The target was bacterial ribosome-binding factor A, a protein that assists maturation of the small ribosomal subunit. The site lay across helices, strands and an acidic loop, together with a stretch near the C terminus. The binder was a 125-residue nanobody, numbered here sequentially along its chain rather than by an antibody scheme, as was the target. All structures and effects on binding were computed, and none was tested by experiment.

Target sequence: MSRRSNNGSARQYPRTARLNELLREIIAEEIDHLDDDRLQLLTVTSVVVDGDLRHAQVFYDSLQGEEGDAEILEALGEMRWKLQGAIARQARMKHTPGLSFAPDHGVRSGARIESLLAELPEPGPEPTES

Starting nanobody sequence: QVQLQESGGGLVQPGGSLRLSCAASGLTISNYIMGWFRQAPGKEREFVAMITKRGSKADYADSVKGRFTISRDNGKNTVYLQMDSLKPEDTAVYYCAALRLSSSSPYLRALVVSWGQGTQVTVSS

The predicted pose of the binder on its target:
Amino acid sequence: MSRRSNNGSARQYPRTARLNELLREIIAEEIDHLDDDRLQLLTVTSVVVDGDLRHAQVFYDSLQGEEGDAEILEALGEMRWKLQGAIARQARMKHTPGLSFAPDHGVRSGARIESLLAELPEPGPEPTES
Amino acid sequence: QVQLQESGGGLVQPGGSLRLSCAASGLTISNYIMGWFRQAPGKEREFVAMITKRGSKADYADSVKGRFTISRDNGKNTVYLQMDSLKPEDTAVYYCAALRLSSSSPYLRALVVSWGQGTQVTVSS
Repeated sequence: MSRRSNNGSARQYPRTARLNELLREIIAEEIDHLDDDRLQLLTVTSVVVDGDLRHAQVFYDSLQGEEGDAEILEALGEMRWKLQGAIARQARMKHTPGLSFAPDHGVRSGARIESLLAELPEPGPEPTES
Repeated sequence: QVQLQESGGGLVQPGGSLRLSCAASGLTISNYIMGWFRQAPGKEREFVAMITKRGSKADYADSVKGRFTISRDNGKNTVYLQMDSLKPEDTAVYYCAALRLSSSSPYLRALVVSWGQGTQVTVSS
């Protein structure tokens, strides 16, 4: 990723920031398609790929909080090659990064189902399927 | 057309039980997280329960834990809510919903794919 010029900041943006977001989307979508109940109550909050593009750390948050972490981490580990396969098919990287997984302690604030309900729309007209 | 059809509501005395059913047509519920929501008169709609695609995990609002049980039968394309030890505070219209967590959001968000039409539950002497 090329460096950005930014007159309001002395910081360089990470050269992998765009790749990080692409990988987040690919991994989140693949998890959504997996038929694994252990992985259905989480979101992928961010992905951080190393500068050499050989490794990426995947952060998640879940409705189960800390109590769910052991099972989620086990499931993600079991599914790692499927997630890497999705990256290989969709990201067109020279090398598919190795993946590690961790809960996102920066986002983990105890989100609850009740909070999700507050954002859902009212029941409305019949949805269309086709 | 996608349709979620609730049934099993009615009038029941406090302490009683009801079993709600939600039969789906036009979508295959095994592809979705399924949930129950409710709305009492003059109040906002609230979450009641949700269950994962294969049914191995469920989550409940604190107000119904231990009294309500969500379940699913993917072979019949139907989800259920068993309601025991009913209280007057449980009086509401109950809605079934097909859900997914948003893959485009880095925060936990539920997206409703389809809503049911609702069934009235009234708990009264």

In the starting model, the nanobody's CDR2 met the target loop containing Asp35, Asp37, Gln40 and Leu41. CDR3 lay across the target's Leu42, Thr43 and Asp61 to Leu63, while framework residues Phe37 and Phe47 touched the target's Ile113, Leu117 and Leu120. Each step below was made on the running best and compared with it, and every mutation was in the nanobody.

Step 1 changed Ser56 to Lys in CDR2, and the calculation favored it. Serine had hydrogen bonded to the target's Asp37 through both its side chain and its backbone. Lysine gave up the side-chain bond but kept the backbone bond and stayed against Asp37. A positive charge may have suited this acidic loop, although no new salt bridge appeared to confirm that explanation. Lys56 was carried forward.

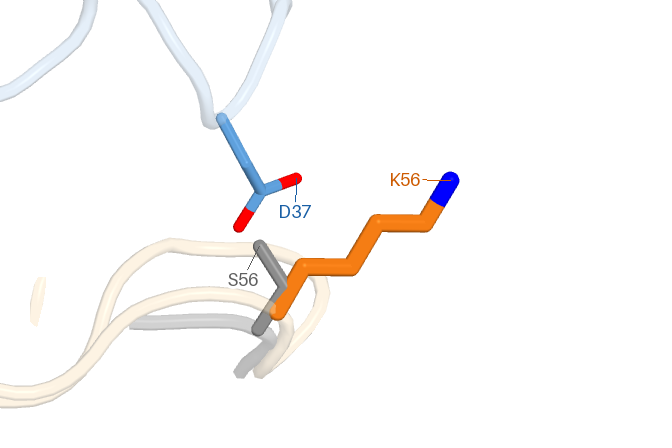
Ser56 to Lys beside the target's Asp37, with the old side chain in gray, the new one in orange and target residues in blue. Only one of the repeated predictions is pictured each time, with dashes for its possible hydrogen bonds; some don't hold up in repeat predictions, and the text doesn't count them.

Step 2 combined Arg54 to Phe with Lys56 to His, both in CDR2. The pair was disfavored. Phe54 kept the backbone hydrogen bond to the target's Asp37 and leaned against Asp35 and Asp37, while His56 added a side-chain bond to Asp37 and the nanobody's Lys53 added a backbone one. These extra contacts did not account for the result. The loss of positive charge beside the aspartates was a plausible cause, and neither mutation was kept.

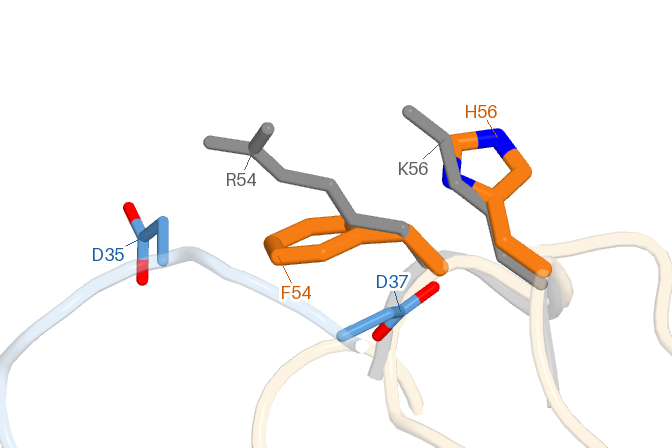
Arg54 to Phe and Lys56 to His, with the target's Asp35 and Asp37.

In step 3, Arg54 to Lys in CDR2 and Leu108 to Ile in CDR3 were together disfavored by the calculation. Lys54 preserved the charge and the backbone bond to the target's Asp37. Leu108 had nestled among the target's Leu42, Thr43, Asp61, Ser62 and Leu63, and isoleucine lost Leu42 while reaching Leu116. Branching closer to the backbone may have fitted this patch less well, but the two conservative changes could not be separated.

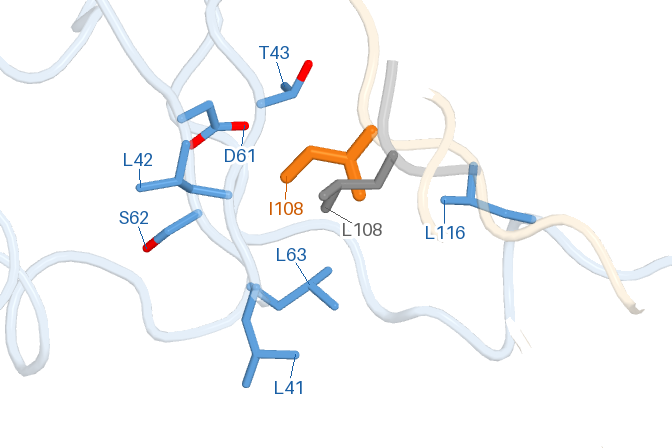
Leu108 to Ile among the target's Leu41 to Thr43, Asp61 to Leu63 and Leu116.

Step 4 paired Thr52 to Asn in CDR2 with Pro106 to Gly in CDR3, and was strongly disfavored. Thr52 had hydrogen bonded to the target's Asp37 and touched Gln40 and Leu41, while Pro106 had rested against Arg24 and Thr45. The mutant could not be placed reliably on the target, so its contacts were unknown. Losing threonine's methyl group or proline's rigidity could each have contributed.

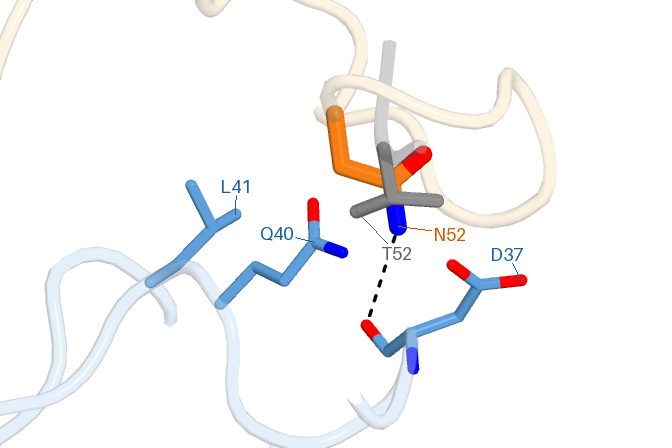
Thr52 to Asn, with the target's Asp37, Gln40 and Leu41.

For step 5, Lys57 to Val in CDR2 came with Ser104 to Thr in CDR3, a combination the calculation favored. Valine gave up a salt bridge to the target's Glu71 but remained against Asp37. Thr104 kept the backbone bond to the target's Arg24 and also reached Glu29. Elsewhere, the nanobody's Met50 met the target's Ile113, Leu101 met Leu63, and Lys65 formed a salt bridge with Glu67. The gain may have reflected a better overall fit and could not be assigned to either mutation. Both entered the running best.

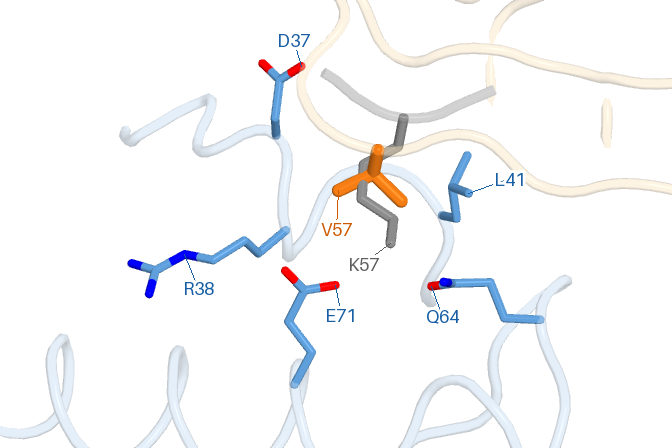
Lys57 to Val, with the target's Asp37, Arg38, Leu41, Gln64 and Glu71.

Step 6 introduced Ser105 to Gly and Leu108 to Asn in CDR3. The calculation strongly disfavored the result. Gly105 lost the backbone hydrogen bond to the target's Thr43, and Asn108 withdrew from the patch around Leu42 and Leu63, only grazing Leu116. The nanobody's Ser102 and Ser103 found new hydrogen bonds to the target's Asp32, and Ser103 another to Val44, but these did not compensate. A polar amide was probably a poor substitute for leucine in this partly hydrophobic spot, and glycine may have loosened the loop.

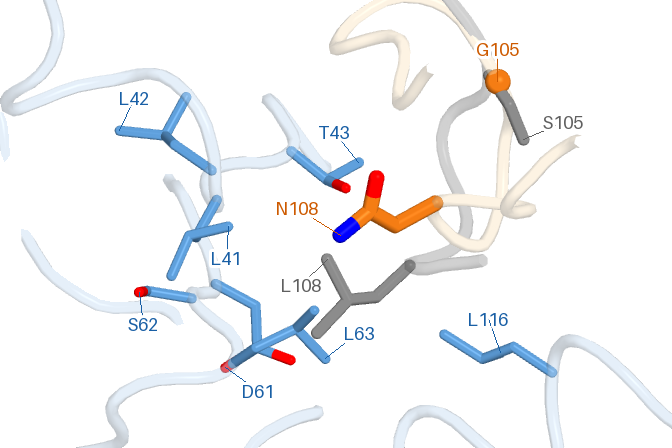
Leu108 to Asn and Ser105 to Gly, with the target's Leu41 to Thr43, Asp61 to Leu63 and Leu116.

Step 7, Val113 to Asp in CDR3, was neither favored nor disfavored. Valine had touched the target's Leu120, whereas aspartate made no persistent contact, and the nanobody's Ser103 lost a hydrogen bond to the target's Asp32. Those contacts apparently contributed little to predicted binding. The running best retained Val113.

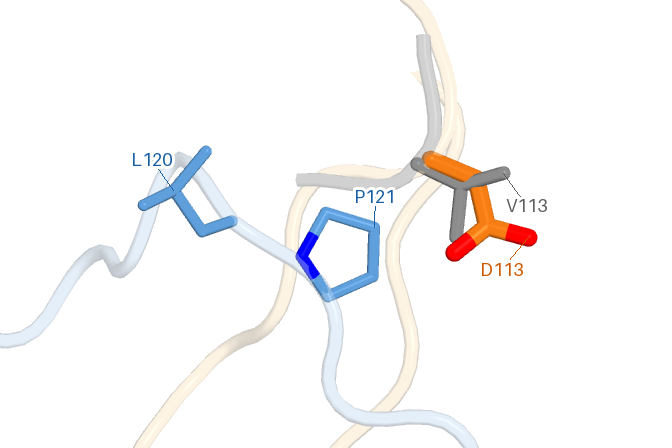
Val113 to Asp, with the target's Leu120 and Pro121.

Step 8 changed Leu108 to Val and Ala110 to Leu in CDR3, and the pair was disfavored. The shorter valine still reached the target's Asp61, Leu63 and Leu116 but lost Leu42, Thr43 and Ser62. Leu110 preserved the backbone-to-backbone hydrogen bonds with the target's Leu116 and Ala118 and added a contact with Leu117. As in steps 3 and 6, the replacement at position 108 failed to reach Leu42, which suggested that leucine's length and shape mattered.

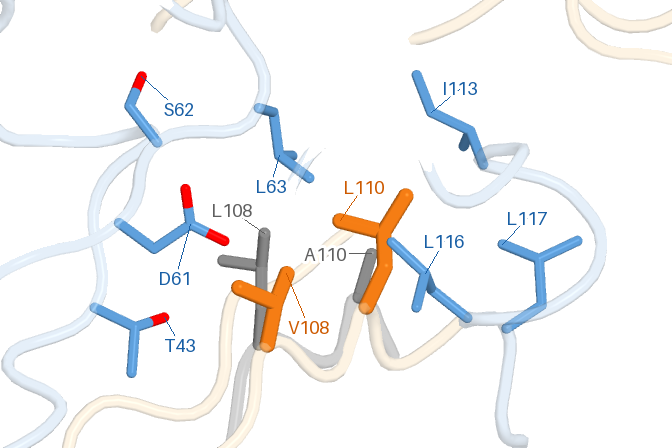
Leu108 to Val and Ala110 to Leu, with the target's Thr43, Asp61 to Leu63, Ile113, Leu116 and Leu117.

In step 9, Arg100 to Met in CDR3 left the calculated outcome essentially unchanged. Arginine had only brushed the target's Leu120, and methionine had no lasting partner. A charge at the edge of the interface thus seemed dispensable, but the mutation offered no advantage and was not adopted.

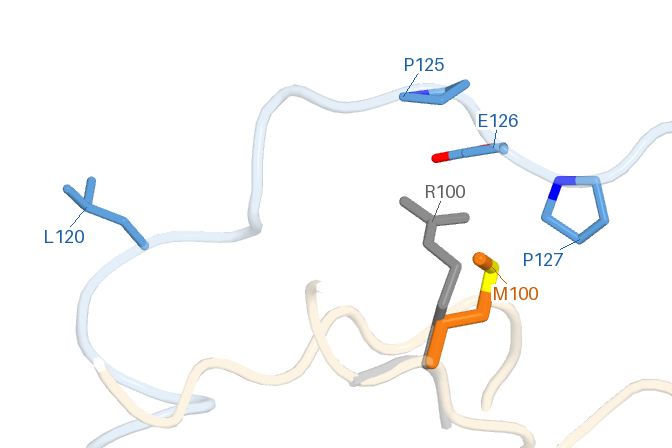
Arg100 to Met, with the target's Leu120 and Pro125 to Pro127.

Step 10 made two CDR2 mutations, Arg54 to His and Lys56 to Asn, which together were strongly disfavored. In the running best, Arg54 now formed salt bridges with the target's Asp35 and Asp37 and hydrogen bonded to the backbone of Asp35. Both positions also bonded to Asp37 through their own backbones. His54 and Asn56 still touched Asp37 but made none of these bonds, and the nanobody shifted on the target. As in step 2, removing positive charge appeared to weaken the predicted hold on the acidic loop.

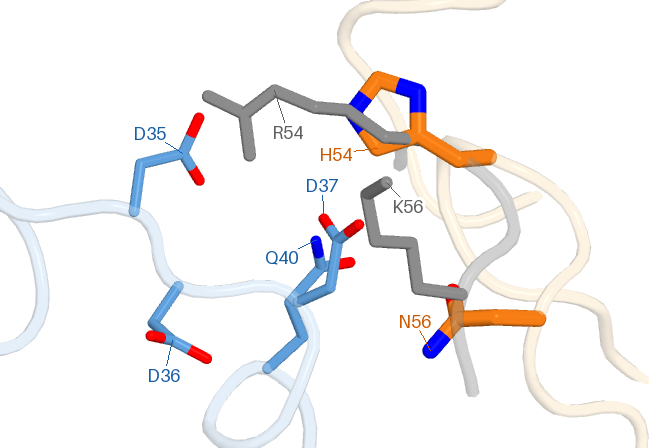
Arg54 to His and Lys56 to Asn, with the target's Asp35 to Asp37 and Gln40.

Step 11 joined Met50 to Trp in CDR2 with Leu111 to Asp in CDR3. The calculation disfavored this design. Methionine had spanned the target's Leu41, Leu63 and Ile113, and the bulkier, stiffer tryptophan lost Leu41. Leu111 had lain against the target's Ala118 and Leu120, where aspartate found no stable contact. Either loss of hydrophobic contact could have been responsible.

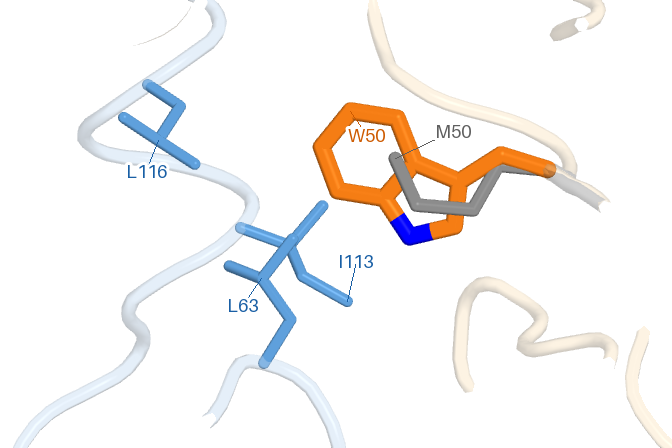
Met50 to Trp, with the old binder laid onto the new pose, beside the target's Leu63, Ile113 and Leu116.

In step 12, Val57 to Phe in CDR2 and Ser102 to Arg in CDR3 were strongly disfavored. Phe57 touched the target's Gln64 instead of Asp37, while Arg102, like the serine before it, scarcely reached Thr43. The nanobody moved, separating its Thr52 from the target's Asp37 and its Met50 from Leu63, and breaking the backbone bond from Phe47 to Glu114. One or both larger side chains may have been hard to accommodate in the previous orientation.

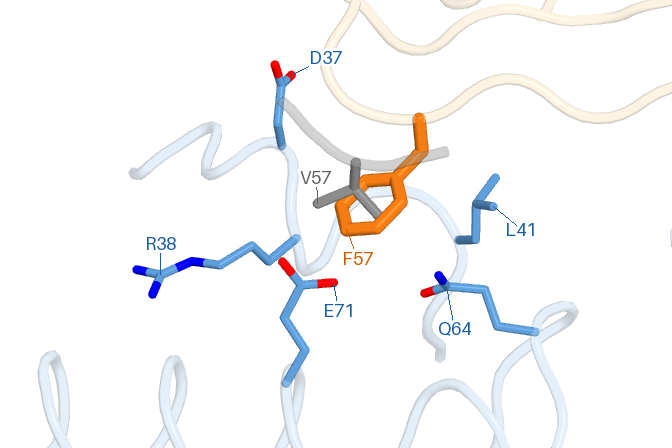
Val57 to Phe, with the target's Asp37, Arg38, Leu41, Gln64 and Glu71.

Step 13 combined Arg54 to Pro in CDR2 with Leu111 to Glu in CDR3, and the calculation disfavored it by a wide margin. Proline, lacking both a charge and a backbone NH, lost the salt bridges and hydrogen bonds to the target's Asp35 and Asp37. Glu111 left Ala118 and Leu120, as aspartate had in step 11, and the binder again shifted. An acid probably suited neither these nonpolar partners nor the nearby Glu119, although its share of the loss was unresolved.

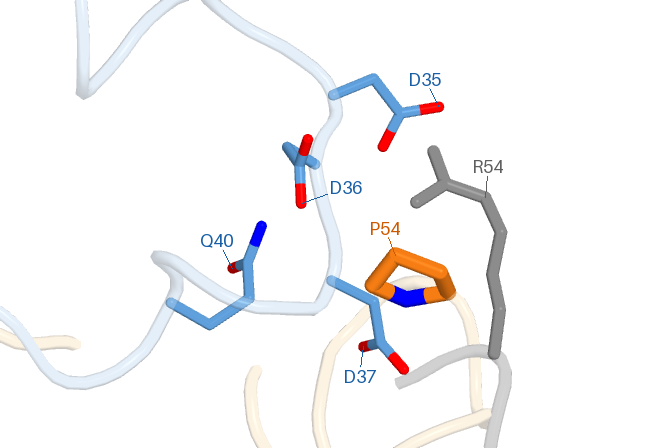
Arg54 to Pro, with the target's Asp35 to Asp37 and Gln40.

Step 14 changed Thr52 to Asn and Lys56 to Met in CDR2. This pair was heavily disfavored. Asn52 bonded to the backbone of the target's Asp37 but lost threonine's close fit against Asp37, Gln40 and Leu41. Met56 and the nearby Arg54 both lost their backbone bonds to Asp37. Taken with step 4, the result suggested that compact threonine helped seat CDR2, though the loss of lysine's charge may also have counted.

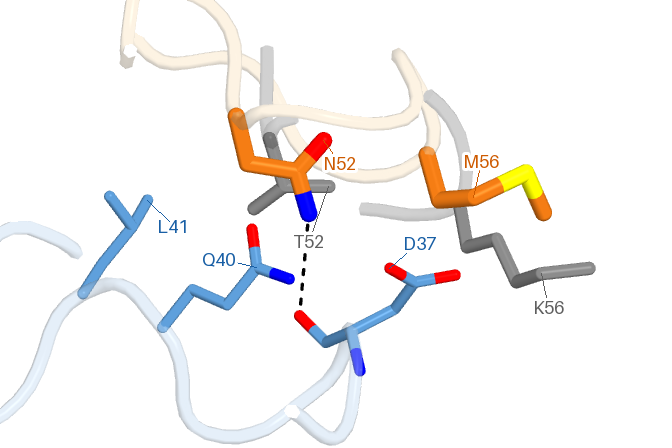
Thr52 to Asn and Lys56 to Met, with the target's Asp37, Gln40 and Leu41.

For step 15, Arg109 to Met and Val112 to Ile in CDR3 made no appreciable difference to the calculation. Arg109 had been in marginal contact with the target's Leu116, and methionine settled against Ala118. Ile112 retained valine's contact with Leu117 and backbone pairing with Ala118, adding a contact with Glu119 and backbone pairing with Leu120. This strand-like pairing seemed tolerant of modest side-chain changes, but the additions brought no predicted gain and were not kept.

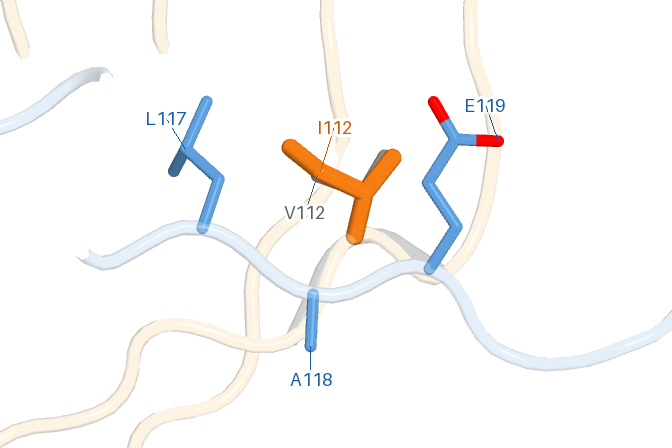
Val112 to Ile, with the target's Leu117, Ala118 and Glu119.

Step 16 paired Asp59 to Thr in CDR2 with Thr104 to Arg in CDR3, and was favored by the calculation. Arg104 kept the backbone bond to the target's Arg24 and turned a simple contact with Glu29 into a salt bridge. Position 59 stayed in only light contact near the target's Leu63 and Gln64, and the nanobody's Met50 lost touch with Ile113. The salt bridge offered a likely explanation, but removing a negative charge at position 59 may also have helped. Both mutations were retained.

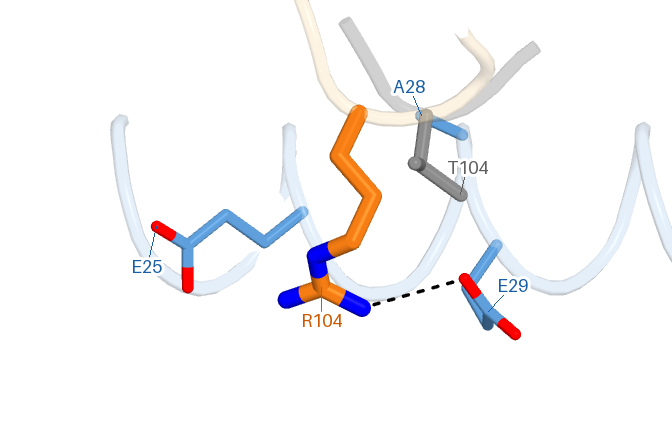
Thr104 to Arg, with the target's Glu25, Ala28 and Glu29.

The design from step 16 was the best overall. It differed from the start by Ser56 to Lys, Lys57 to Val, Asp59 to Thr and Ser104 to Arg. The calculation strongly favored it over the starting nanobody and modeled its interface with confidence.

Final nanobody sequence: QVQLQESGGGLVQPGGSLRLSCAASGLTISNYIMGWFRQAPGKEREFVAMITKRGKVATYADSVKGRFTISRDNGKNTVYLQMDSLKPEDTAVYYCAALRLSSRSPYLRALVVSWGQGTQVTVSS

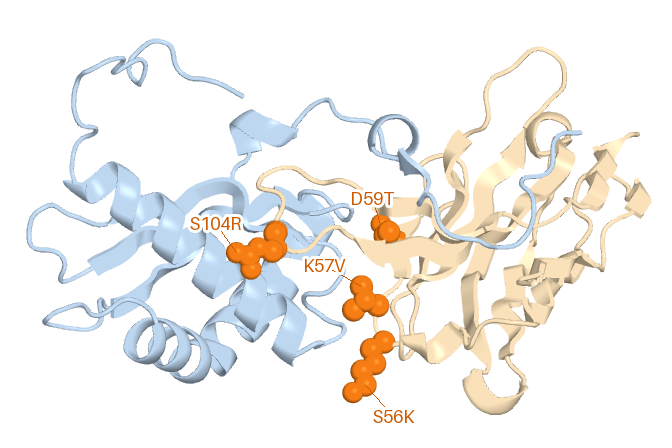
The whole final complex, with the target in pale blue, the nanobody in pale orange and side chains that differ from the start as orange spheres.

For this target, the predictions favored a positively charged CDR2 against the target's Asp35 and Asp37, with arginine at binder position 54, lysine at 56, compact threonine at 52 and intact backbone hydrogen bonds. They favored leucine at 108 in the patch around the target's Leu42 and Leu63, flexible methionine at 50 near Leu41, and arginine at 104 facing Glu29. Binder residues 110 and 112 paired through their backbones with the target's Leu116 to Leu120, supported by nonpolar Leu111, whereas positions 100, 109 and 113 tolerated the substitutions tried. Designs were disfavored when they replaced Arg54, Thr52 or Leu108, put an acid at 111, introduced glycine at 105 or 106, or placed bulky aromatics at 50 or 57. Because those mutations all came in pairs, the warnings applied more firmly to the combinations than to any single residue.